Varying a minibinder against a DDH domain-containing protein

The target was a DDH domain-containing protein from Chloroflexota, or possibly one domain of it. Its site combined a glycine-rich loop with helices bearing both hydrophobic and charged side chains.

Target sequence: MTIERLDTLLAAISHTERVLILTHNDPDPDAIGSAVSLRHLLVNRLNVTVKIAYRGIIGRAENKALVRYLDHPLQQFSRADLVPPVGIAVVDTQPGAGNSPLRQPIDVALVIDHHPWHSETTSARFAEVRSDVGATSTILTEYLQTAGIELPTPIATALFYGIKTDTMGLGRSGTIADAEAYSFLLPRIDSRALFEIERAQVPADYFKSLVNTVRATRIYRDVLIAYIGWMKYPDLAAEIADWLLRLKGIQWVVCLGAHKDNLIVAIRSRHQRGGAGRLAQTIIGSLGTAGGHGTMAGGQVRLDGRDPEILSRQINQAVLAYFNISPEETSRSLLIEGE

The 94-residue minibinder met this site mainly through its third and fourth helices.

Starting sequence: SSDEEDDAALDAILRAIDAGDEDRGVEMLADEVAKLETDRELFERYFSLLRGLLSRLLAGEYDLDDDEDRERFRQVFAVIDEAFHRVLFDERRR

Predicted complex (target, then binder):
Amino acid sequence: MTIERLDTLLAAISHTERVLILTHNDPDPDAIGSAVSLRHLLVNRLNVTVKIAYRGIIGRAENKALVRYLDHPLQQFSRADLVPPVGIAVVDTQPGAGNSPLRQPIDVALVIDHHPWHSETTSARFAEVRSDVGATSTILTEYLQTAGIELPTPIATALFYGIKTDTMGLGRSGTIADAEAYSFLLPRIDSRALFEIERAQVPADYFKSLVNTVRATRIYRDVLIAYIGWMKYPDLAAEIADWLLRLKGIQWVVCLGAHKDNLIVAIRSRHQRGGAGRLAQTIIGSLGTAGGHGTMAGGQVRLDGRDPEILSRQINQAVLAYFNISPEETSRSLLIEGE
Amino acid sequence: SSDEEDDAALDAILRAIDAGDEDRGVEMLADEVAKLETDRELFERYFSLLRGLLSRLLAGEYDLDDDEDRERFRQVFAVIDEAFHRVLFDERRR
């Protein structure tokens, strides 16, 4: 990271006094940490007012605890936020990505992301897209180091947690750059807050969803397919997929759930060489939107009045076809132990 | 010194992982750090161990492009996290 890169970033967004920072839909700790850090950078270096906005729901208990710890820095996206003049930045996503809050092409000043390049990003005034780091929070940490500005403890804690969750403590998609950011952040974090965030309590409905999902799980070779049913928040699919990936002998988890007018697809893999994004694109295809990289991917398919369970079976067939597994192949149920 | 204690703890964790007994690694570290009387001492030990682990990575003791080294690093990190979470949230300690 260089001073020239930092100056170019600042120049790209300095054309307005009002800035909108957008995360991906249903933001996670990396998106949240990146957004509050970019706001801190811009407010300290420019004469701007900044709003951080998102679409969807912050549903996971840990993510709610993080937002509370940061004193609720994010707001729901409103179409009024796009009324010019406004400088638009997107973090932890890209224009045109399936999880982007932007529903149509629009001039974007900044793109800061670690996911694979999306073609609409080419039109941004400035893009820092580094698919060779494990988190967008790593990129923002480097910018804050280069800027030499004071890093408040809450922001350092959010950045650290973003890197930790996206890389599973550097064990999934972690890089040397992520480790260097970690080492910089470590003496600056609020460790009590971090541990309390990580132990955030869940409501009883979470356990009901977990039990139902485990009962509905089907295993084909090293591929686990699970259907949650109706979800109270869409990132529950990813949350349960992360948990199910811990099952011994499993290399792939495809977890499906319905939320509002969408079937949500979450994909997790133990393959360090990746391929989750390719799987997502293949099984969703033209039915909806897919995105992701490495070992983590997902997407959504509009229900349009269709039965989500029937649509999930269609997706399941595509999963089996992707892995060259016959629909006639015997599957295992997770809870048929001792039959 | 504290550096020697950190290296000893990290080496013991790694030996438990290499023996296929990650759970024993967690138990040994949790028993050691449970002797610390205050949460402040507990957090200071956590930071010291994690800094030591990260220093080993940055010194090239782990190759994150190698699947086996990446998994060993992940396991050491996970043992440290689990051990400290157990002690910090142990109701008997409160």

All structures and binding outcomes here were predicted by computer, and none came from an experiment. Each step made one swap in the parent, meaning the best design up to that point.

The first step was F47V, in the binder's third helix, where phenylalanine had rested against target L186, I189 and S191. With valine, predicted binding came out far stronger, and this variant became the parent. V47 kept only the contact with target L186, while binder L58 reached target I176. The ring may have been too bulky to let the helix settle.

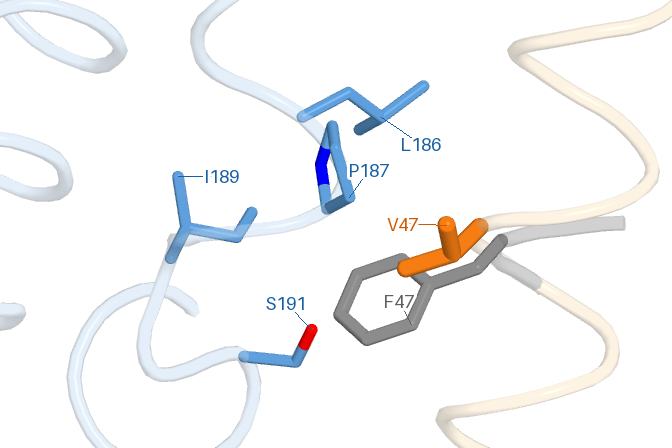
F47V, with the old side chain in gray, the new one in orange, and target L186, P187, I189 and S191 in blue. These views use one predicted model apiece and draw its polar contacts as dashes; some don't hold up in repeat predictions, and the text doesn't count them.

V47Q then replaced that valine, which touched target L186. The modelled result was an improvement in binding, and the swap was carried forward. Glutamine formed a hydrogen bond to target S191, suggesting that a slim side chain with a polar tip suited this partly polar spot.

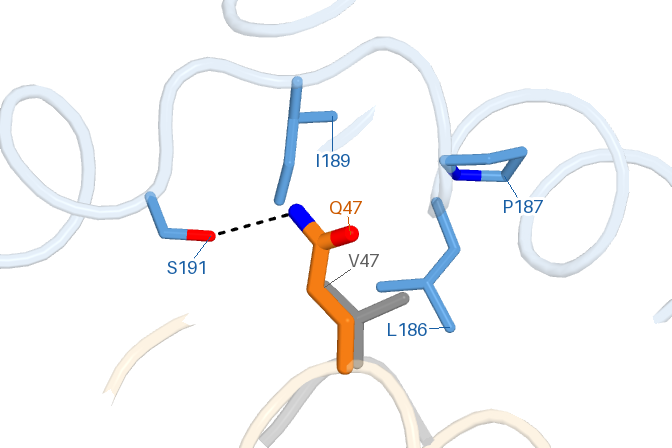
V47Q beside target L186, P187, I189 and S191.

In the fourth helix, L88Y changed a leucine that lay against target F195. The computed verdict was a gain, so Y88 joined Q47 in the parent. Tyrosine kept that contact, leaned on target E196, and hydrogen-bonded to target R192 and E196. Binder E82 also gained a salt bridge to target R199. Tyrosine probably helped by offering a ring to the hydrophobic surface and a hydroxyl to its charged neighbours.

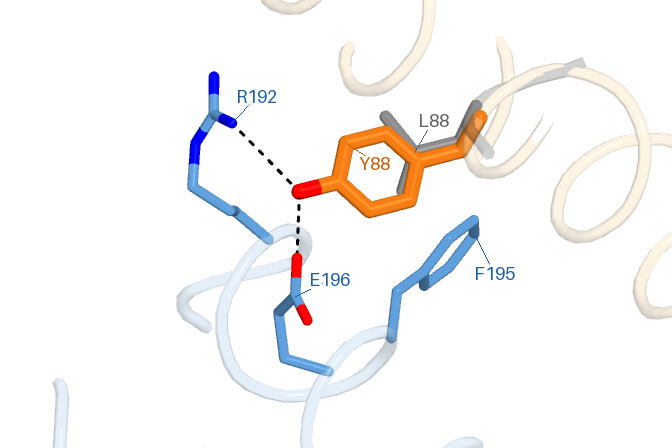
L88Y with target R192, F195 and E196.

D39W replaced a third-helix aspartate that formed a salt bridge with target R192. With tryptophan, predicted binding came out about equal, and the parent stayed. W39 only grazed the arginine, but binder Q47 gained hydrogen bonds to the backbone of target L186 and I189, perhaps offsetting the lost charge pair.

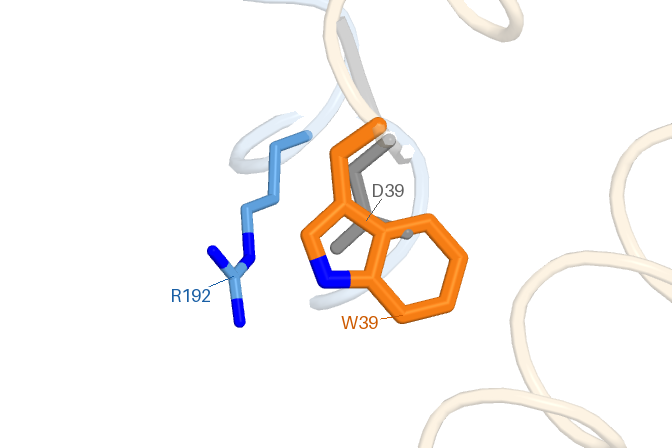
D39W next to target R192.

D39Q exchanged the same partner of target R192 for a neutral amide. The model gave essentially no change in binding, and the swap was set aside. Glutamine hydrogen-bonded to the arginine, and binder R92 paired with target E196. A negative charge at binder position 39 appeared dispensable.

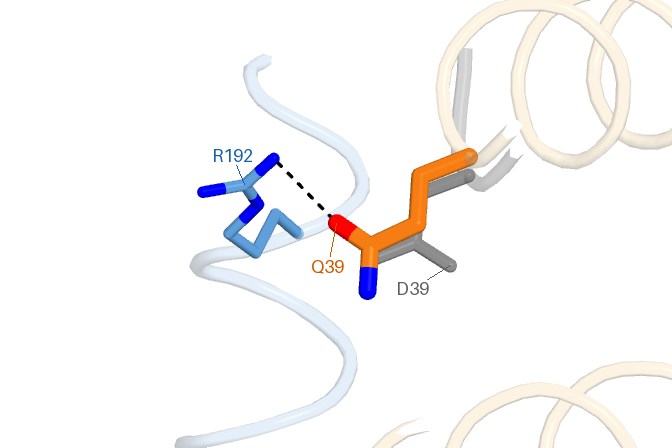
D39Q next to target R192.

F73Y added a hydroxyl to a fourth-helix ring that sat against L170 in the target's loop. The computed verdict was neutral, leaving the parent in place. Tyrosine touched target L170 and G171 and hydrogen-bonded to the backbone of target G169. The new bond may only have repaid the cost of taking those polar groups out of water.

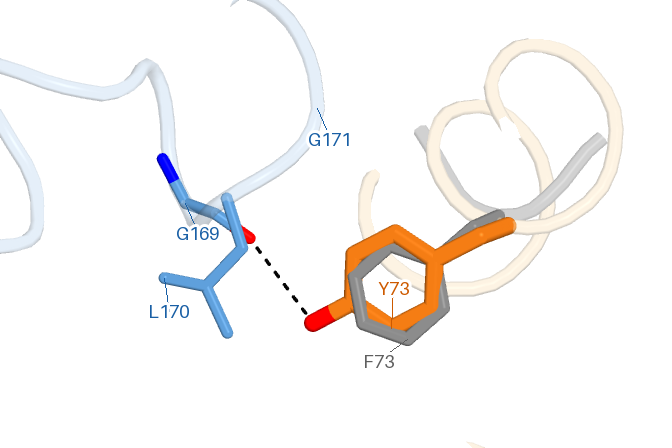
F73Y alongside target G169, L170 and G171.

One helical turn along, F77L replaced a ring in contact with target K164, G169 and Y182. With leucine, expected binding came out level with the parent, which was retained. L77 merely brushed target G169, L170 and G171. Small gains elsewhere, including binder L54 meeting target S183, might have compensated.

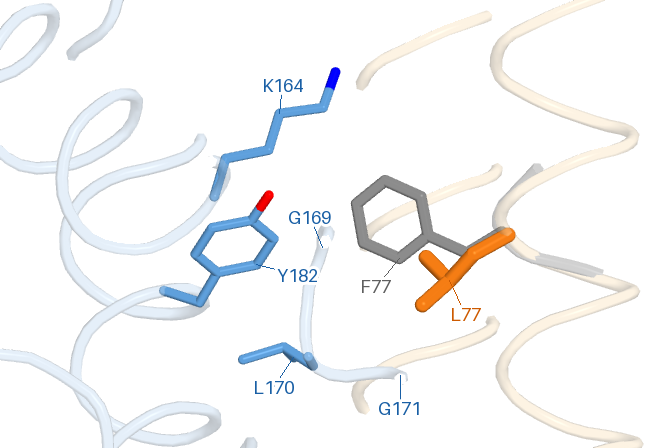
F77L among target K164, G169, L170, G171 and Y182.

F73I put a branched aliphatic side chain in place of the ring on target L170. The predicted result was no real change in binding, and the parent kept F73. Isoleucine made no lasting contact with the target, and binder F77 lost touch with target K164 and Y182. Together with F73Y, this suggested that the position contributed little.

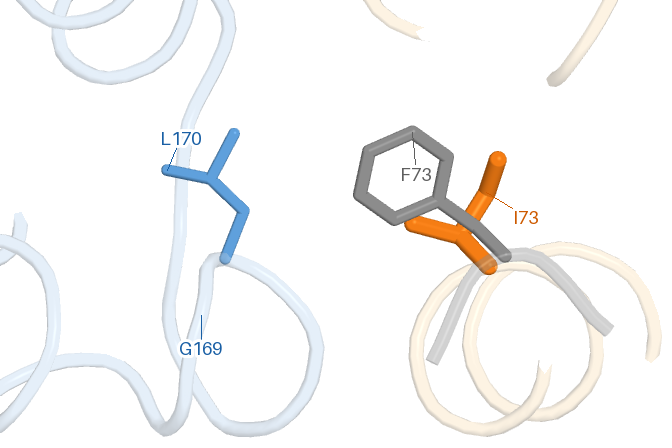
F73I near target G169 and L170.

Back in the third helix, L58H altered a leucine resting on target A179. The modelled verdict was neutral, and the swap was not kept. Histidine lay against target A179 and E180 and hydrogen-bonded to target S183. Trading a hydrophobic side chain for polar contacts was apparently an even exchange.

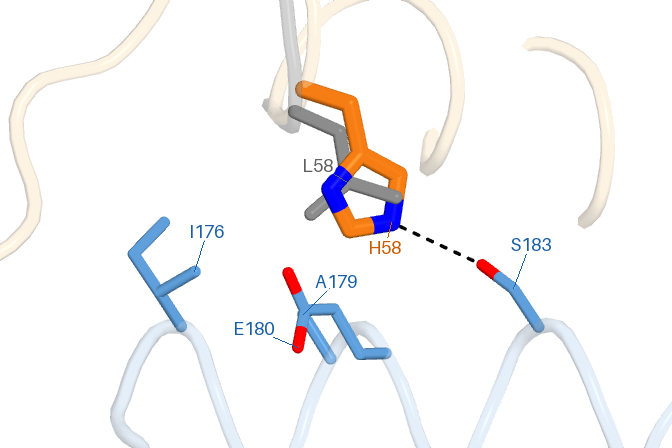
L58H with target I176, A179, E180 and S183.

R74A shortened a fourth-helix arginine that leaned on target G171. With alanine, computed binding came out much the same, so the parent stood. A74 scarcely reached the glycine, implying that the long side chain's contact with the loop had been worth little.

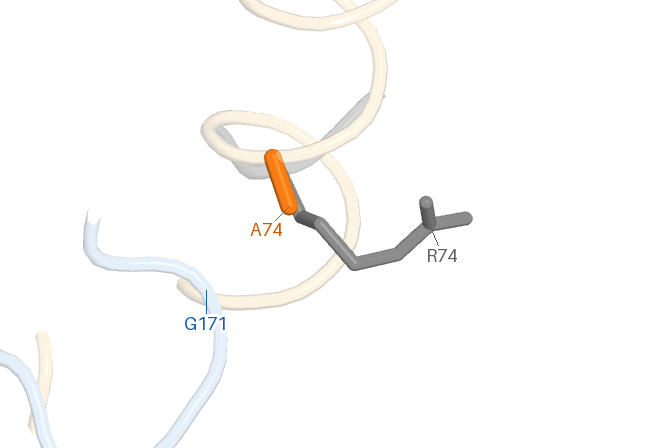
R74A beside target G171.

D81S changed a fourth-helix aspartate that formed a salt bridge with target K164 but also sat near the like charge of target E198. The predicted result was a large loss of binding, and the swap was rejected. The variant could not be placed reliably on the target, so its contacts were unknown. Serine is short and uncharged, and losing the salt bridge plausibly cost much more than relieving the repulsion returned.

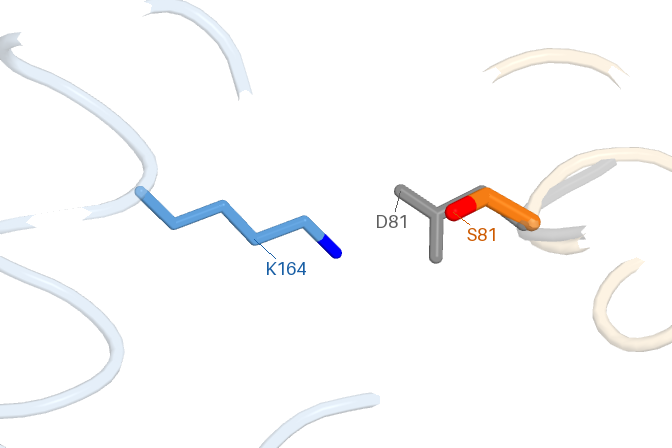
D81S, overlaid on the parent's pose, with target K164.

Q47F restored the starting phenylalanine where glutamine touched target L186 and hydrogen-bonded to target S191. The computed verdict was a large loss, and Q47 remained. The ring contacted target L186 and I189, but the hydrogen bond was gone. Since valine also lacked that bond yet had far outranked phenylalanine, bulk was probably much of the problem.

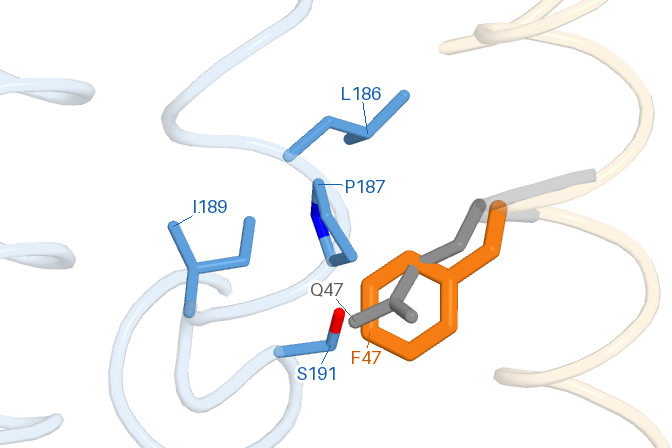
Q47F beside target L186, P187, I189 and S191.

D39P substituted proline for the aspartate paired with target R192. With proline, predicted binding came out about equal, and the parent was unchanged. P39 hardly met the arginine, while binder R92 formed a salt bridge with target E196. Proline often disrupts helices, but any such cost did not show in this outcome.

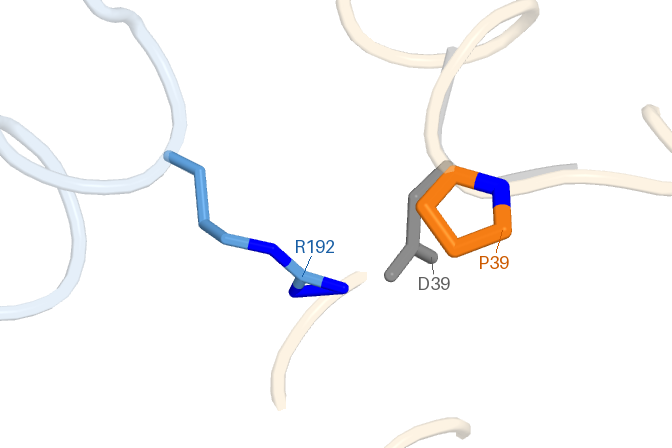
D39P next to target R192.

D39S traded that same aspartate, with its salt bridge to target R192, for a small polar residue. The modelled result was no appreciable change in binding, and D39 stayed. Serine made only glancing contact, while binder Y88 settled against target R192 and binder R92 paired with target E196. That such different replacements all tied suggested a tolerant position.

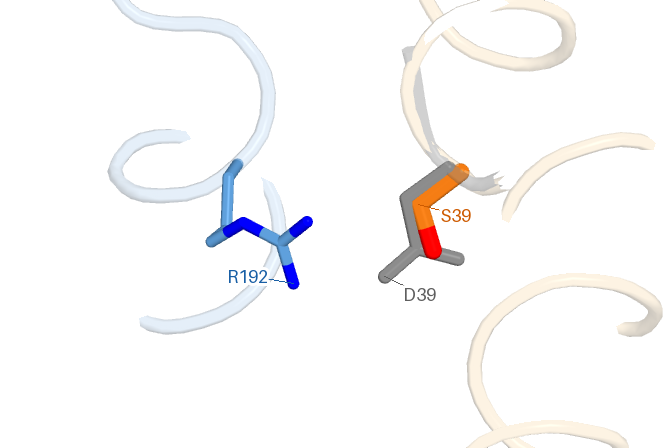
D39S next to target R192.

The best design overall carried F47Q and L88Y relative to the start. It ranked far above the starting design in predicted binding, and its interface was modelled with confidence.

Final sequence: SSDEEDDAALDAILRAIDAGDEDRGVEMLADEVAKLETDRELFERYQSLLRGLLSRLLAGEYDLDDDEDRERFRQVFAVIDEAFHRVYFDERRR

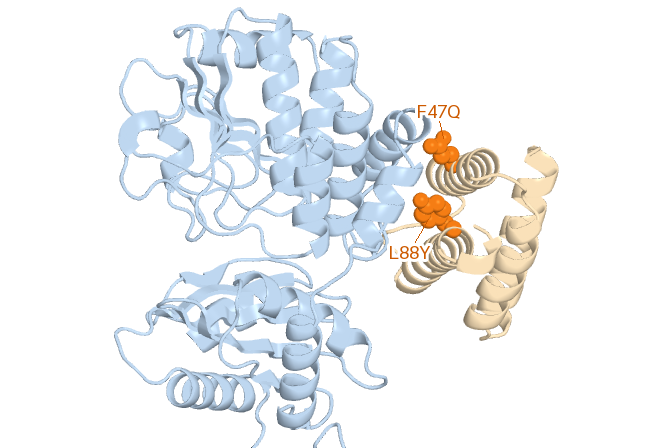
The whole final complex, with the target in pale blue, the binder in pale orange, and the changed binder side chains Q47 and Y88 as orange spheres.

Against this target, the predictions depended most clearly on three binder positions. At 47 they favored glutamine, able to hydrogen-bond to target S191, with valine second. At 81 they favored aspartate, whose negative charge faced target K164. At 88 they favored tyrosine, with its ring on target F195 and hydrogen bonds to target R192 and E196.

The favored design also surrounded target F195 with binder F43, Y46, F84, H85 and F89, and laid binder L50, L54 and L57 along the target helix bearing A179 and L186, although none of these was varied. Binder positions 39, 58, 73, 74 and 77 tolerated the single swaps tried, and new hydrogen bonds there brought no predicted benefit. What the predictions argued against was a bulky phenylalanine at binder position 47 and giving up the acidic side chain at 81.